# Side-chain changes in a minibinder against a bacterial FliN-like domain

The target is a bacterial flagellar motor switch protein FliN-like C-terminal domain-containing protein.

Target sequence: MDPLVILKRSRPGDRLEVINSNGDKDDIVVAELDLEKQQIIPEQGNAIAFGDVGEVVNHSEKQRRAG

Starting minibinder: QDQDQDEDDEIEALIDLIADIIKIIVKKVAKEVKKSKKKGGKVSKETIEEITSGYTTFFFNQFQKFASRTGSPEAAEKLIAAIVNNIDEAIKEL

The two are predicted to dock like this:
């Protein structure tokens, strides 16, 4: 699935696993999606540019769907 | 069938994202237009191009990825039509 779709569907407080273009994984908690700056704003840590994102997994959404 | 629904949901999310980006662009352009009207000037082409270029380059790349992945000209046409419609609606708000 397109990473931007996953990001667009995310909610503040969701746990995301962000995989950059180098394959490095970063676990974050979403505070805000800043479309104007094209960045993911985590509750802790540095903003992640959309262009740096290779893959995204929303663990919180998966748990909500699984019940 | 559930996979068909997920692809339709993905297209809808991309259209919604495009609409949000276009609204941001139009709001920035509208601010510059209002400032220029108060000064008796006009918004330059360079200002408009600066506001739009960062957004359009990134989303053009995403559209190409999406079109290549689906192999569907119909999906690409829906996205293009959504872009055009959202631009037209946003301009009417100016």
């Amino acid at each position: 699935m397109d990473p931007l779709v996953i990001l667009k569907r995310s909610r503040p407080g969701d746990r995301l696993e962000v995989i950059n273009s180098n394959g490095d994984k970063d676990d974050i908690v979403v505070a805000e999606l800043d479309l104007e700056k094209q960045q993911i704003i985590p509750e802790q840590g540095n903003a992640i540019a959309f262009g740096d994102v290779g893959e995204v997994v929303n663990h919180s959404e998966k748990q909500r769907r699984a019940g | 069938q559930d996979q068909d629904q997920d692809e339709d949901d993905e297209i809808e999310a991309l259209i919604d994202l495009i609409a949000d980006i276009i609204k941001i662009i139009v709001k920035k352009v509208a601010k510059e237009v209002k400032k220029s009207k108060k000064k008796g000037g006009k918004v330059s082409k360079e200002t408009i191009e600066e506001i739009t270029s960062g957004y359009t380059t990134f989303f053009f790349n995403q559209f190409q990825k999406f079109a290549s992945r689906t192999g569907s000209p119909e999906a690409a046409e829906k996205l293009i039509a959504a872009i055009v419609n959202n631009i037209d609606e946003a301009i009417k708000e100016l």

All structures and binding effects described here come from computation rather than measurement.

## Candidate 1: G54->T and F59->L

With G54->T and F59->L in the binder's second helix, predicted binding is essentially unchanged. G54 makes a backbone hydrogen bond to target Q38, which threonine only grazes. F59 rests against target L4, a contact the smaller leucine fails to keep, and binder E10 lets go of target M1 and D2. The contacts do not explain why these losses cost so little. The starting design stays.

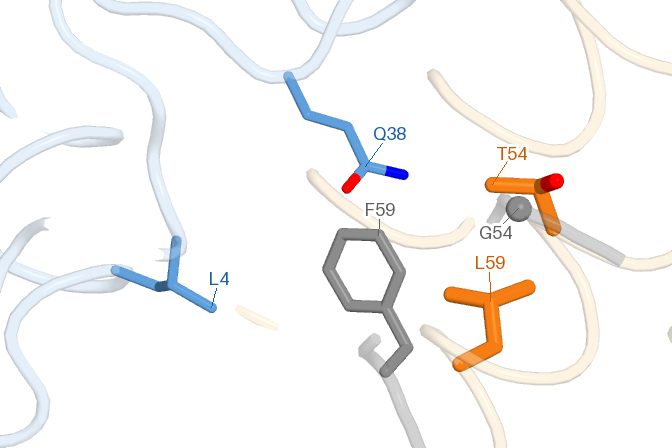
F59->L and G54->T near target L4 and Q38, with old side chains gray, new ones orange and target residues blue. Each close-up shows one of several predicted models, with close polar atoms joined by dashes; the text goes by what most predictions agree on, which may be fewer bonds.

## Candidate 2: E10->I, I21->G and K28->Q

The modelled interface deteriorates when the first helix receives E10->I, I21->G and K28->Q. No reliable bound arrangement emerges. Isoleucine cannot make E10's side-chain hydrogen bond to the backbone of target D2, glycine removes the side chain that meets target L35, and glutamine lacks the charge for K28's salt bridge with target E36. Any of these could be responsible, and none is kept.

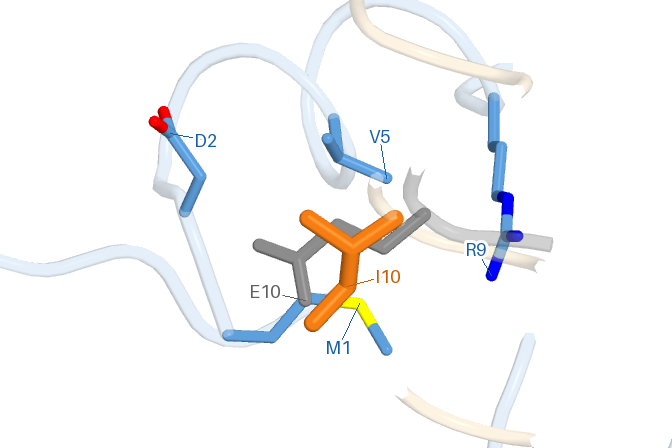
E10->I superimposed on the earlier complex, beside target M1, D2, V5 and R9.

## Candidate 3: E10->Q

E10->Q alone is expected to give a stronger binder. Like glutamate, glutamine lies against target M1 and V5 and hydrogen-bonds to the backbone of D2, while binder F58 loses its contact with target Q38. The amide preserves shape and hydrogen bonding but drops a negative charge, which plausibly eases repulsion from the acidic D2. This becomes the best design so far.

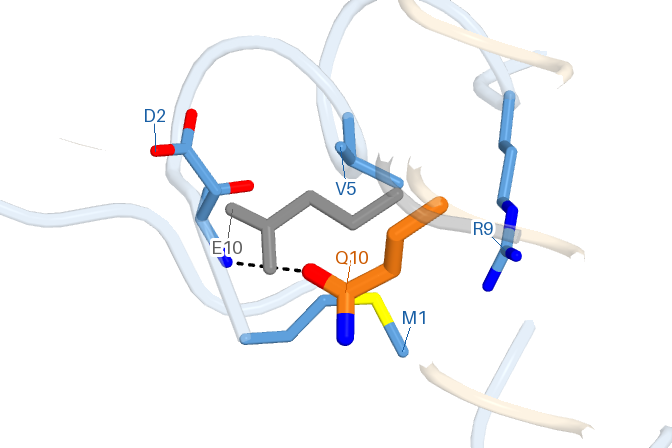
E10->Q among target M1, D2, V5 and R9.

## Candidate 4: Q5->E and G54->K

Computed binding goes up with Q5->E and G54->K. Binder Q5 has no lasting contact, whereas E5 touches target M1 and forms a salt bridge with R9. K54 retains the backbone hydrogen bond to target Q38 and may suit a helix better than flexible glycine. The new charge pair is an attractive explanation, but the two effects cannot be separated. Both mutations are carried forward.

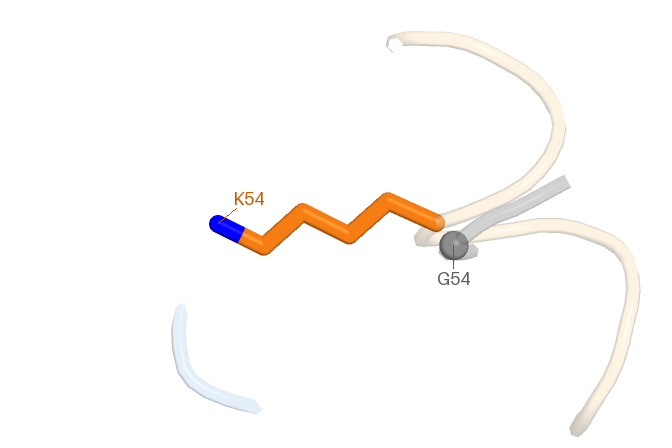
G54->K, with no target residue near enough to appear.

## Candidate 5: D2->L, I24->T and K28->V

Combining D2->L, I24->T and K28->V in the binder makes the modelled interaction much weaker, and the complex can no longer be placed with confidence. Binder D2 has no regular partner, but I24 covers target L35 and E36, and K28 pairs with the charge of E36. A smaller, polar residue at 24 and an uncharged one at 28 probably undermine the hold on this target loop. The set is discarded.

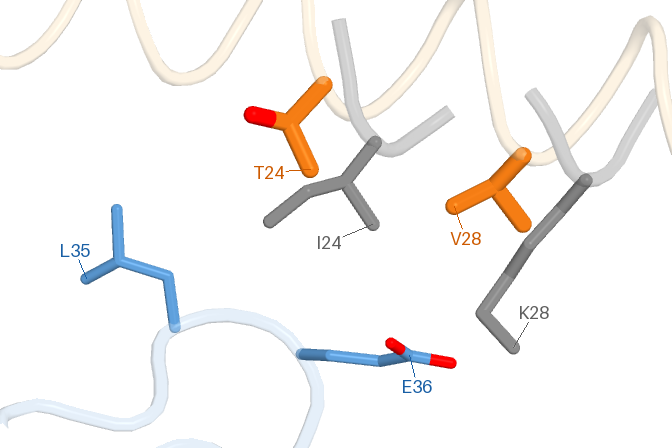
I24->T and K28->V overlaid on the earlier complex, next to target L35 and E36.

## Candidate 6: F59->L and Q62->Y

Predicted binding is reduced by F59->L together with Q62->Y. Q62 touches target L4; tyrosine keeps that contact, adds one with D2, and hydrogen-bonds to D2 and the L4 backbone. However, leucine gives up F59's contacts with target L4 and F50, and binder K54 loses its bond to Q38. Since F59->L is tolerated in candidate 1, it cannot simply be blamed here. The extra hydrogen bonds bring no net gain, and neither mutation stays.

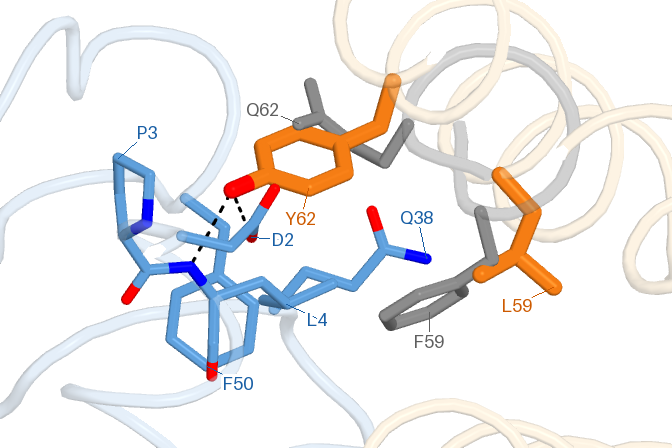
Q62->Y and F59->L with target D2, P3, L4, Q38 and F50.

## Candidate 7: I21->L and K31->R

I21->L and K31->R, both in the first helix, improve the modelled interface. I21 by now has no stable contact, and leucine only brushes target L35; neither residue at 31 engages the target. The backbone hydrogen bond to target Q38 passes from binder K54 to Y55, which releases the backbone of E36, and target L35 exchanges binder D20 for F59. The gain may therefore come from a subtle reseating of the helices. The pair joins the best design so far.

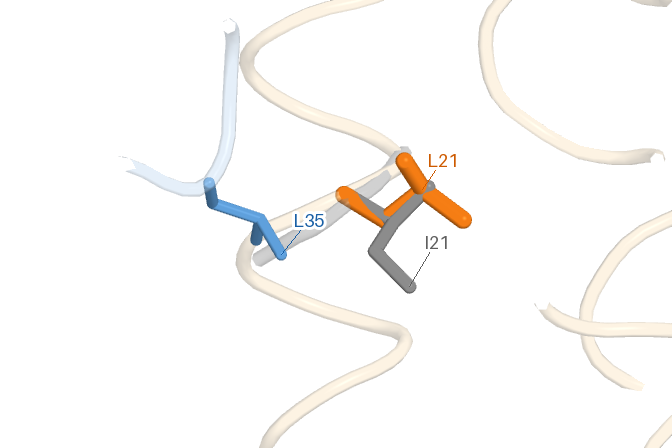
I21->L beside target L35.

## Candidate 8: Q10->R and F63->A

With Q10->R and F63->A, computed binding goes down sharply, leaving no trustworthy model of the complex. Q10 fits against target M1, D2 and V5, where arginine would bring extra length and a positive charge near target R9. F63 only skims target L4, but its ring may support the binder's own core. Either loss of fit could matter, and both mutations are dropped.

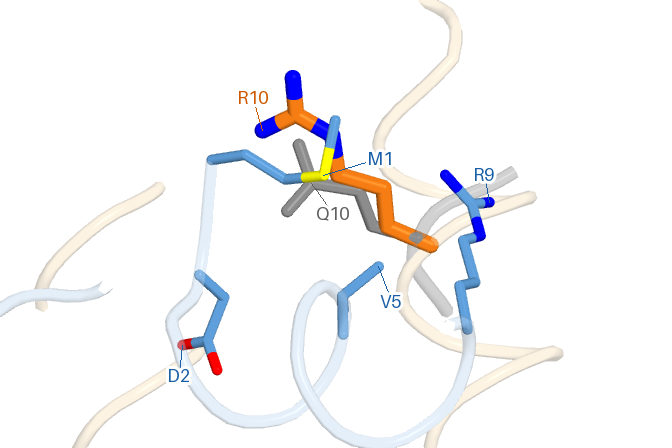
Q10->R placed on the earlier complex, with target M1, D2, V5 and R9.

## Candidate 9: A13->V, K27->R and R69->K

The design carrying A13->V, K27->R and R69->K is expected to be a stronger binder. Alanine reaches only target V5, while valine also meets K8 and R9, plausibly filling space along the target helix. R27 makes slight contact with target E36, where K27 has none. Meanwhile, K69 gives up R69's salt bridge with target D2, and binder D9 loses its backbone hydrogen bond to R9. Better packing may outweigh these losses, though valine is never tested alone. All three are kept.

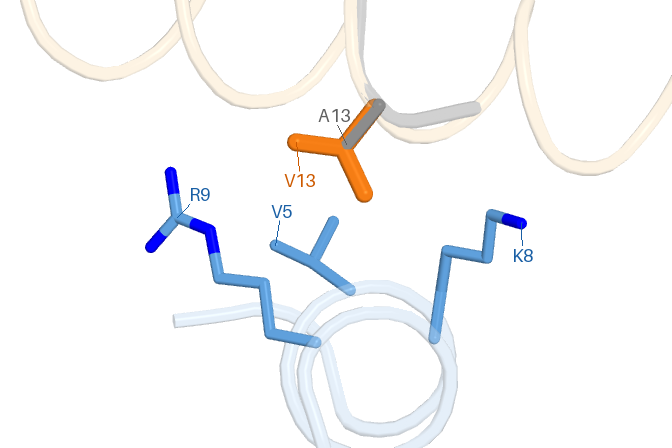
A13->V facing target V5, K8 and R9.

## Candidate 10: D16->E and K42->G

The modelled interface deteriorates markedly with D16->E and K42->G. Either acid at 16 only just reaches target K8, and loop position 42 stays clear of the target. Yet the binder settles differently: its Q10 loses the hydrogen bond to target D2, L14 leaves target L4, and L17 leaves target K8. A more flexible loop or the longer acid might displace the first helix. Neither is retained.

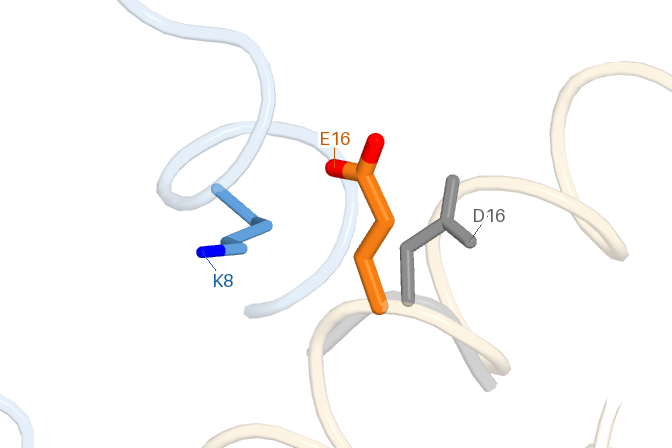
D16->E near target K8.

## Candidate 11: I24->T and Y55->H

Pairing I24->T with Y55->H greatly reduces predicted binding, and the binder's placement becomes uncertain. I24 lies over target L35 and E36, while Y55 leans on E36 and makes a backbone hydrogen bond to Q38. Both replacements are smaller and less hydrophobic, so they may leave this loop poorly covered. The best design so far stands.

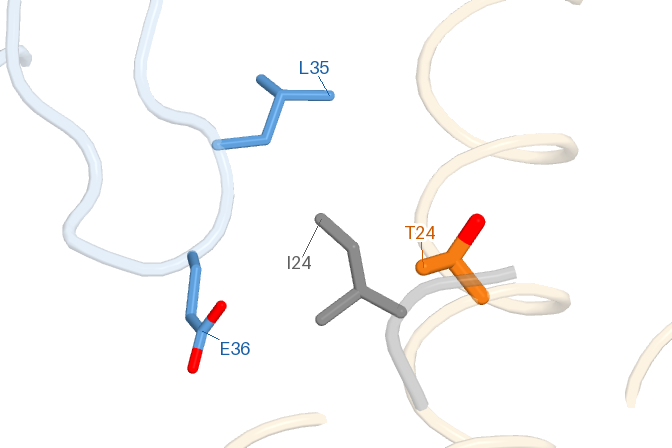
I24->T mapped onto the earlier complex, beside target L35 and E36.

## Candidate 12: E74->A

E74->A, in the third helix, makes the modelled interaction much weaker. Neither glutamate nor alanine holds any contact with the target, although the binder moves to a different position. Direct contacts offer no explanation; an effect on the binder's charge balance or helix arrangement is possible. E74 stays.

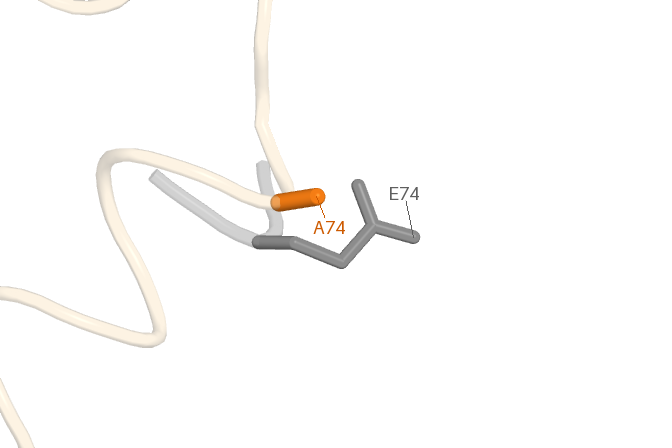
E74->A with the earlier binder superimposed on the new placement and no target residue within range.

## Candidate 13: Q64->L

Computed binding falls steeply with Q64->L in the second helix. Neither side chain engages the target. Elsewhere, binder L14 loses target L4, and the backbone hydrogen bond to target Q38 returns from Y55 to K54. The hydrophobic replacement may disturb how the helices sit, though these small shifts hardly explain so large a drop. It is not adopted.

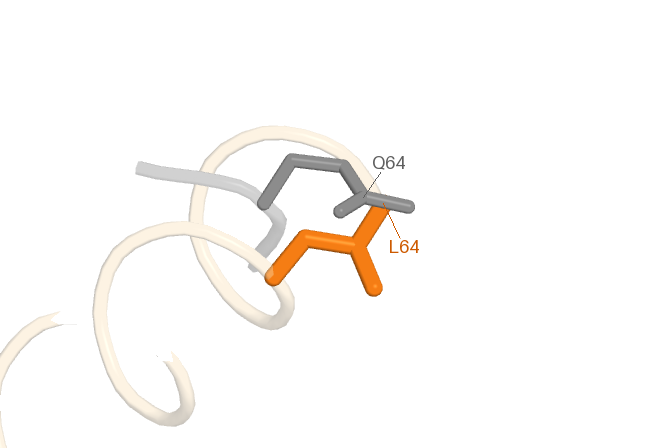
Q64->L, with no target residue close enough to show.

## Candidate 14: D2->P and I24->T

The binder bearing D2->P and I24->T is expected to be far weaker, with no dependable bound structure. Proline enters near the start of the first helix, where D2 has no settled target contact. Threonine again replaces the hydrophobic side chain against target L35 and E36. Its recurrence makes it the likelier cause, without clearing proline. Both are set aside.

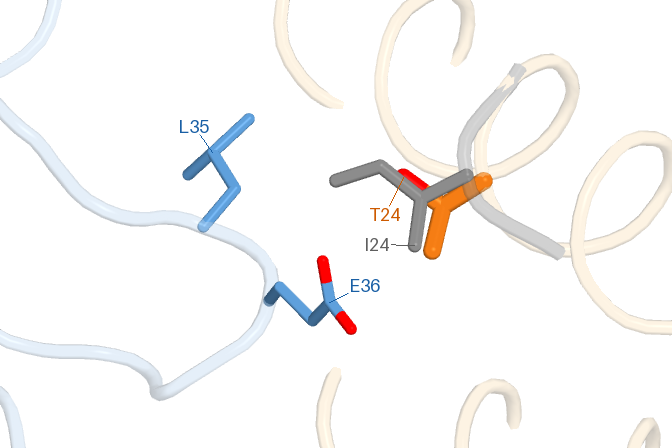
I24->T overlaid on the earlier complex at target L35 and E36.

## Candidate 15: Q3->S and K54->E

Q3->S with K54->E lowers predicted binding. Binder position 3 is free of the target in both forms. E54 makes a backbone hydrogen bond to target Q38, which K54 now merely grazes. Binder Y55 trades its own Q38 bond for one to the E36 backbone, and L14 loses target L4, much as in candidate 13. Negative charge may be unwelcome near target E36, but that effect is not isolated. The pair is rejected.

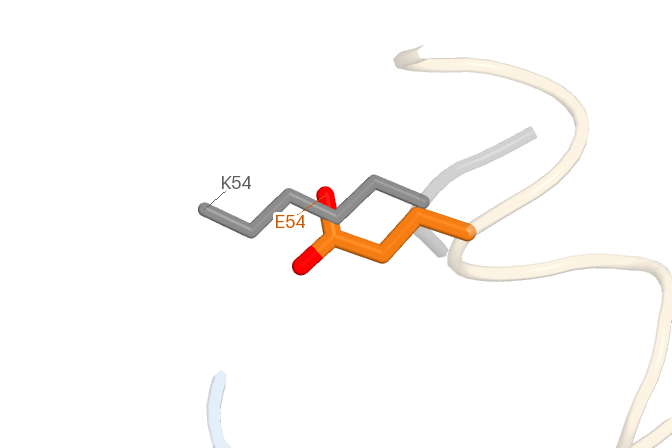
K54->E, with no target residue near enough to be drawn.

## Candidate 16: A76->G

The modelled interface deteriorates severely with A76->G, and no convincing complex is obtained. A76 sits in the third helix without a regular target contact. Glycine removes a methyl group and favors helices less than alanine, so it may loosen the fold that supports the binding face. Alanine is retained.

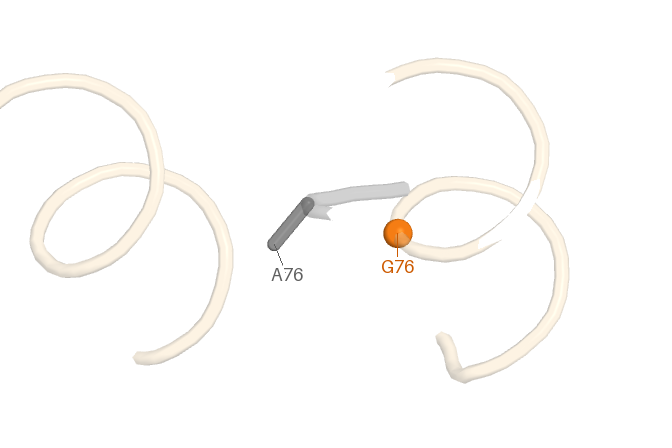
A76->G superimposed on the earlier complex, with no target residue in range.

## Candidate 17: K28->V and T70->V

With K28->V and T70->V, the modelled interaction gets much weaker and the binder finds no well-defined position. T70, in the second helix, has no persistent target partner. K28 both lies against target E36 and pairs with its charge, whereas valine is short and neutral. Losing that salt bridge is a reasonable suspect, consistent with candidates 2 and 5. Neither mutation is carried forward.

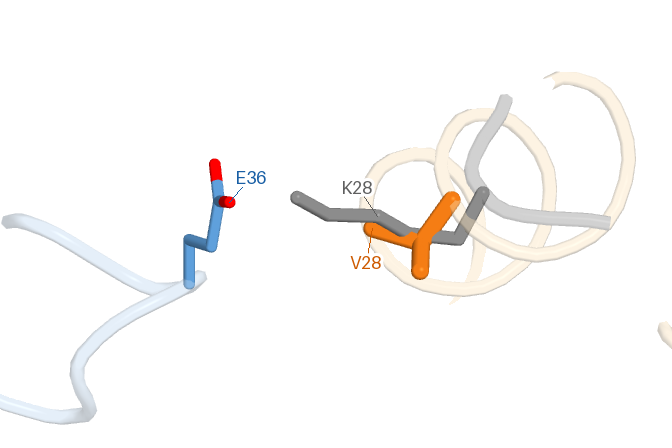
K28->V laid over the earlier complex, beside target E36.

## Candidate 18: F60->K

F60->K sends computed binding far down, and the bound arrangement becomes unreliable. Unlike its neighbors F58 and F59, binder F60 has no sustained contact with the target. Its ring may instead pack within the binder, where a charged lysine would be poorly accommodated. Phenylalanine stays.

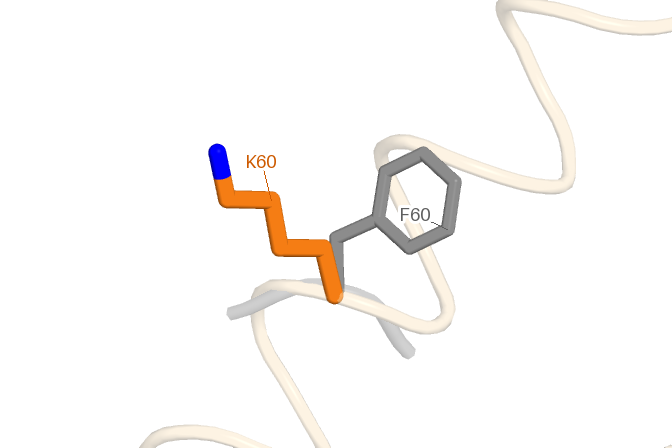
F60->K placed on the earlier complex, with no target residue close enough to appear.

## Candidate 19: I24->T, K39->S and Q62->E

Predicted binding is greatly reduced by I24->T, K39->S and Q62->E, with no credible placement of the binder. K39 does not engage the target, but I24 covers target L35 and E36, and Q62 meets target L4. Glutamate would put a charge beside that leucine and near the acidic target D2, possibly compounding the loss of hydrophobic surface at 24. None is kept.

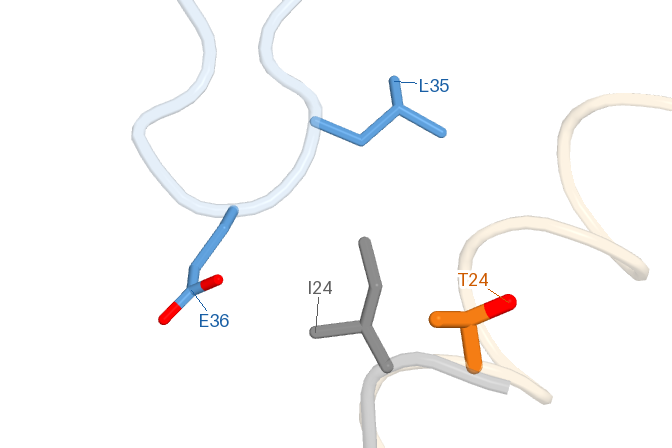
I24->T superimposed on the earlier complex, near target L35 and E36.

## What the predictions favor at this target

Candidate 9 is the best design overall and is expected to be a much stronger binder than the start, with a confidently modelled interface. It carries Q5->E, E10->Q, A13->V, I21->L, K27->R, K31->R, G54->K and R69->K.

Final sequence: QDQDEDEDDQIEVLIDLIADLIKIIVRKVAREVKKSKKKGGKVSKETIEEITSKYTTFFFNQFQKFASKTGSPEAAEKLIAAIVNNIDEAIKEL

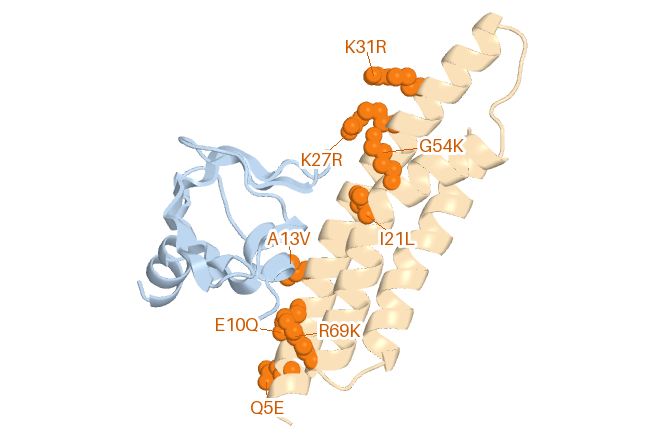
The whole final complex, with the target pale blue, the binder pale orange and side chains that differ from the start as orange spheres.

The predictions favor hydrophobic cover for target L4, V5 and L35, supplied by binder V13, L14, L17 and I24. The second helix adds aromatic side chains: F58 against target F50 and G51, F59 against L4, Q38 and F50, Y55 against E36, and F66 against D2. Binder Q62 also borders target L4.

Among polar contacts, the models favor an acid at binder position 20 for target K8, a base at 28 for target E36, and a backbone hydrogen bond from Y55 to target Q38. At position 10, neutral glutamine is preferred to glutamate, the only gain traced to a single mutation.

The predictions argue against threonine at 24 and against removing the charge at 28, although neither is tested alone. They also caution against treating positions outside the interface as free to change: F60->K, Q64->L, E74->A and A76->G each sharply reduce computed binding on their own.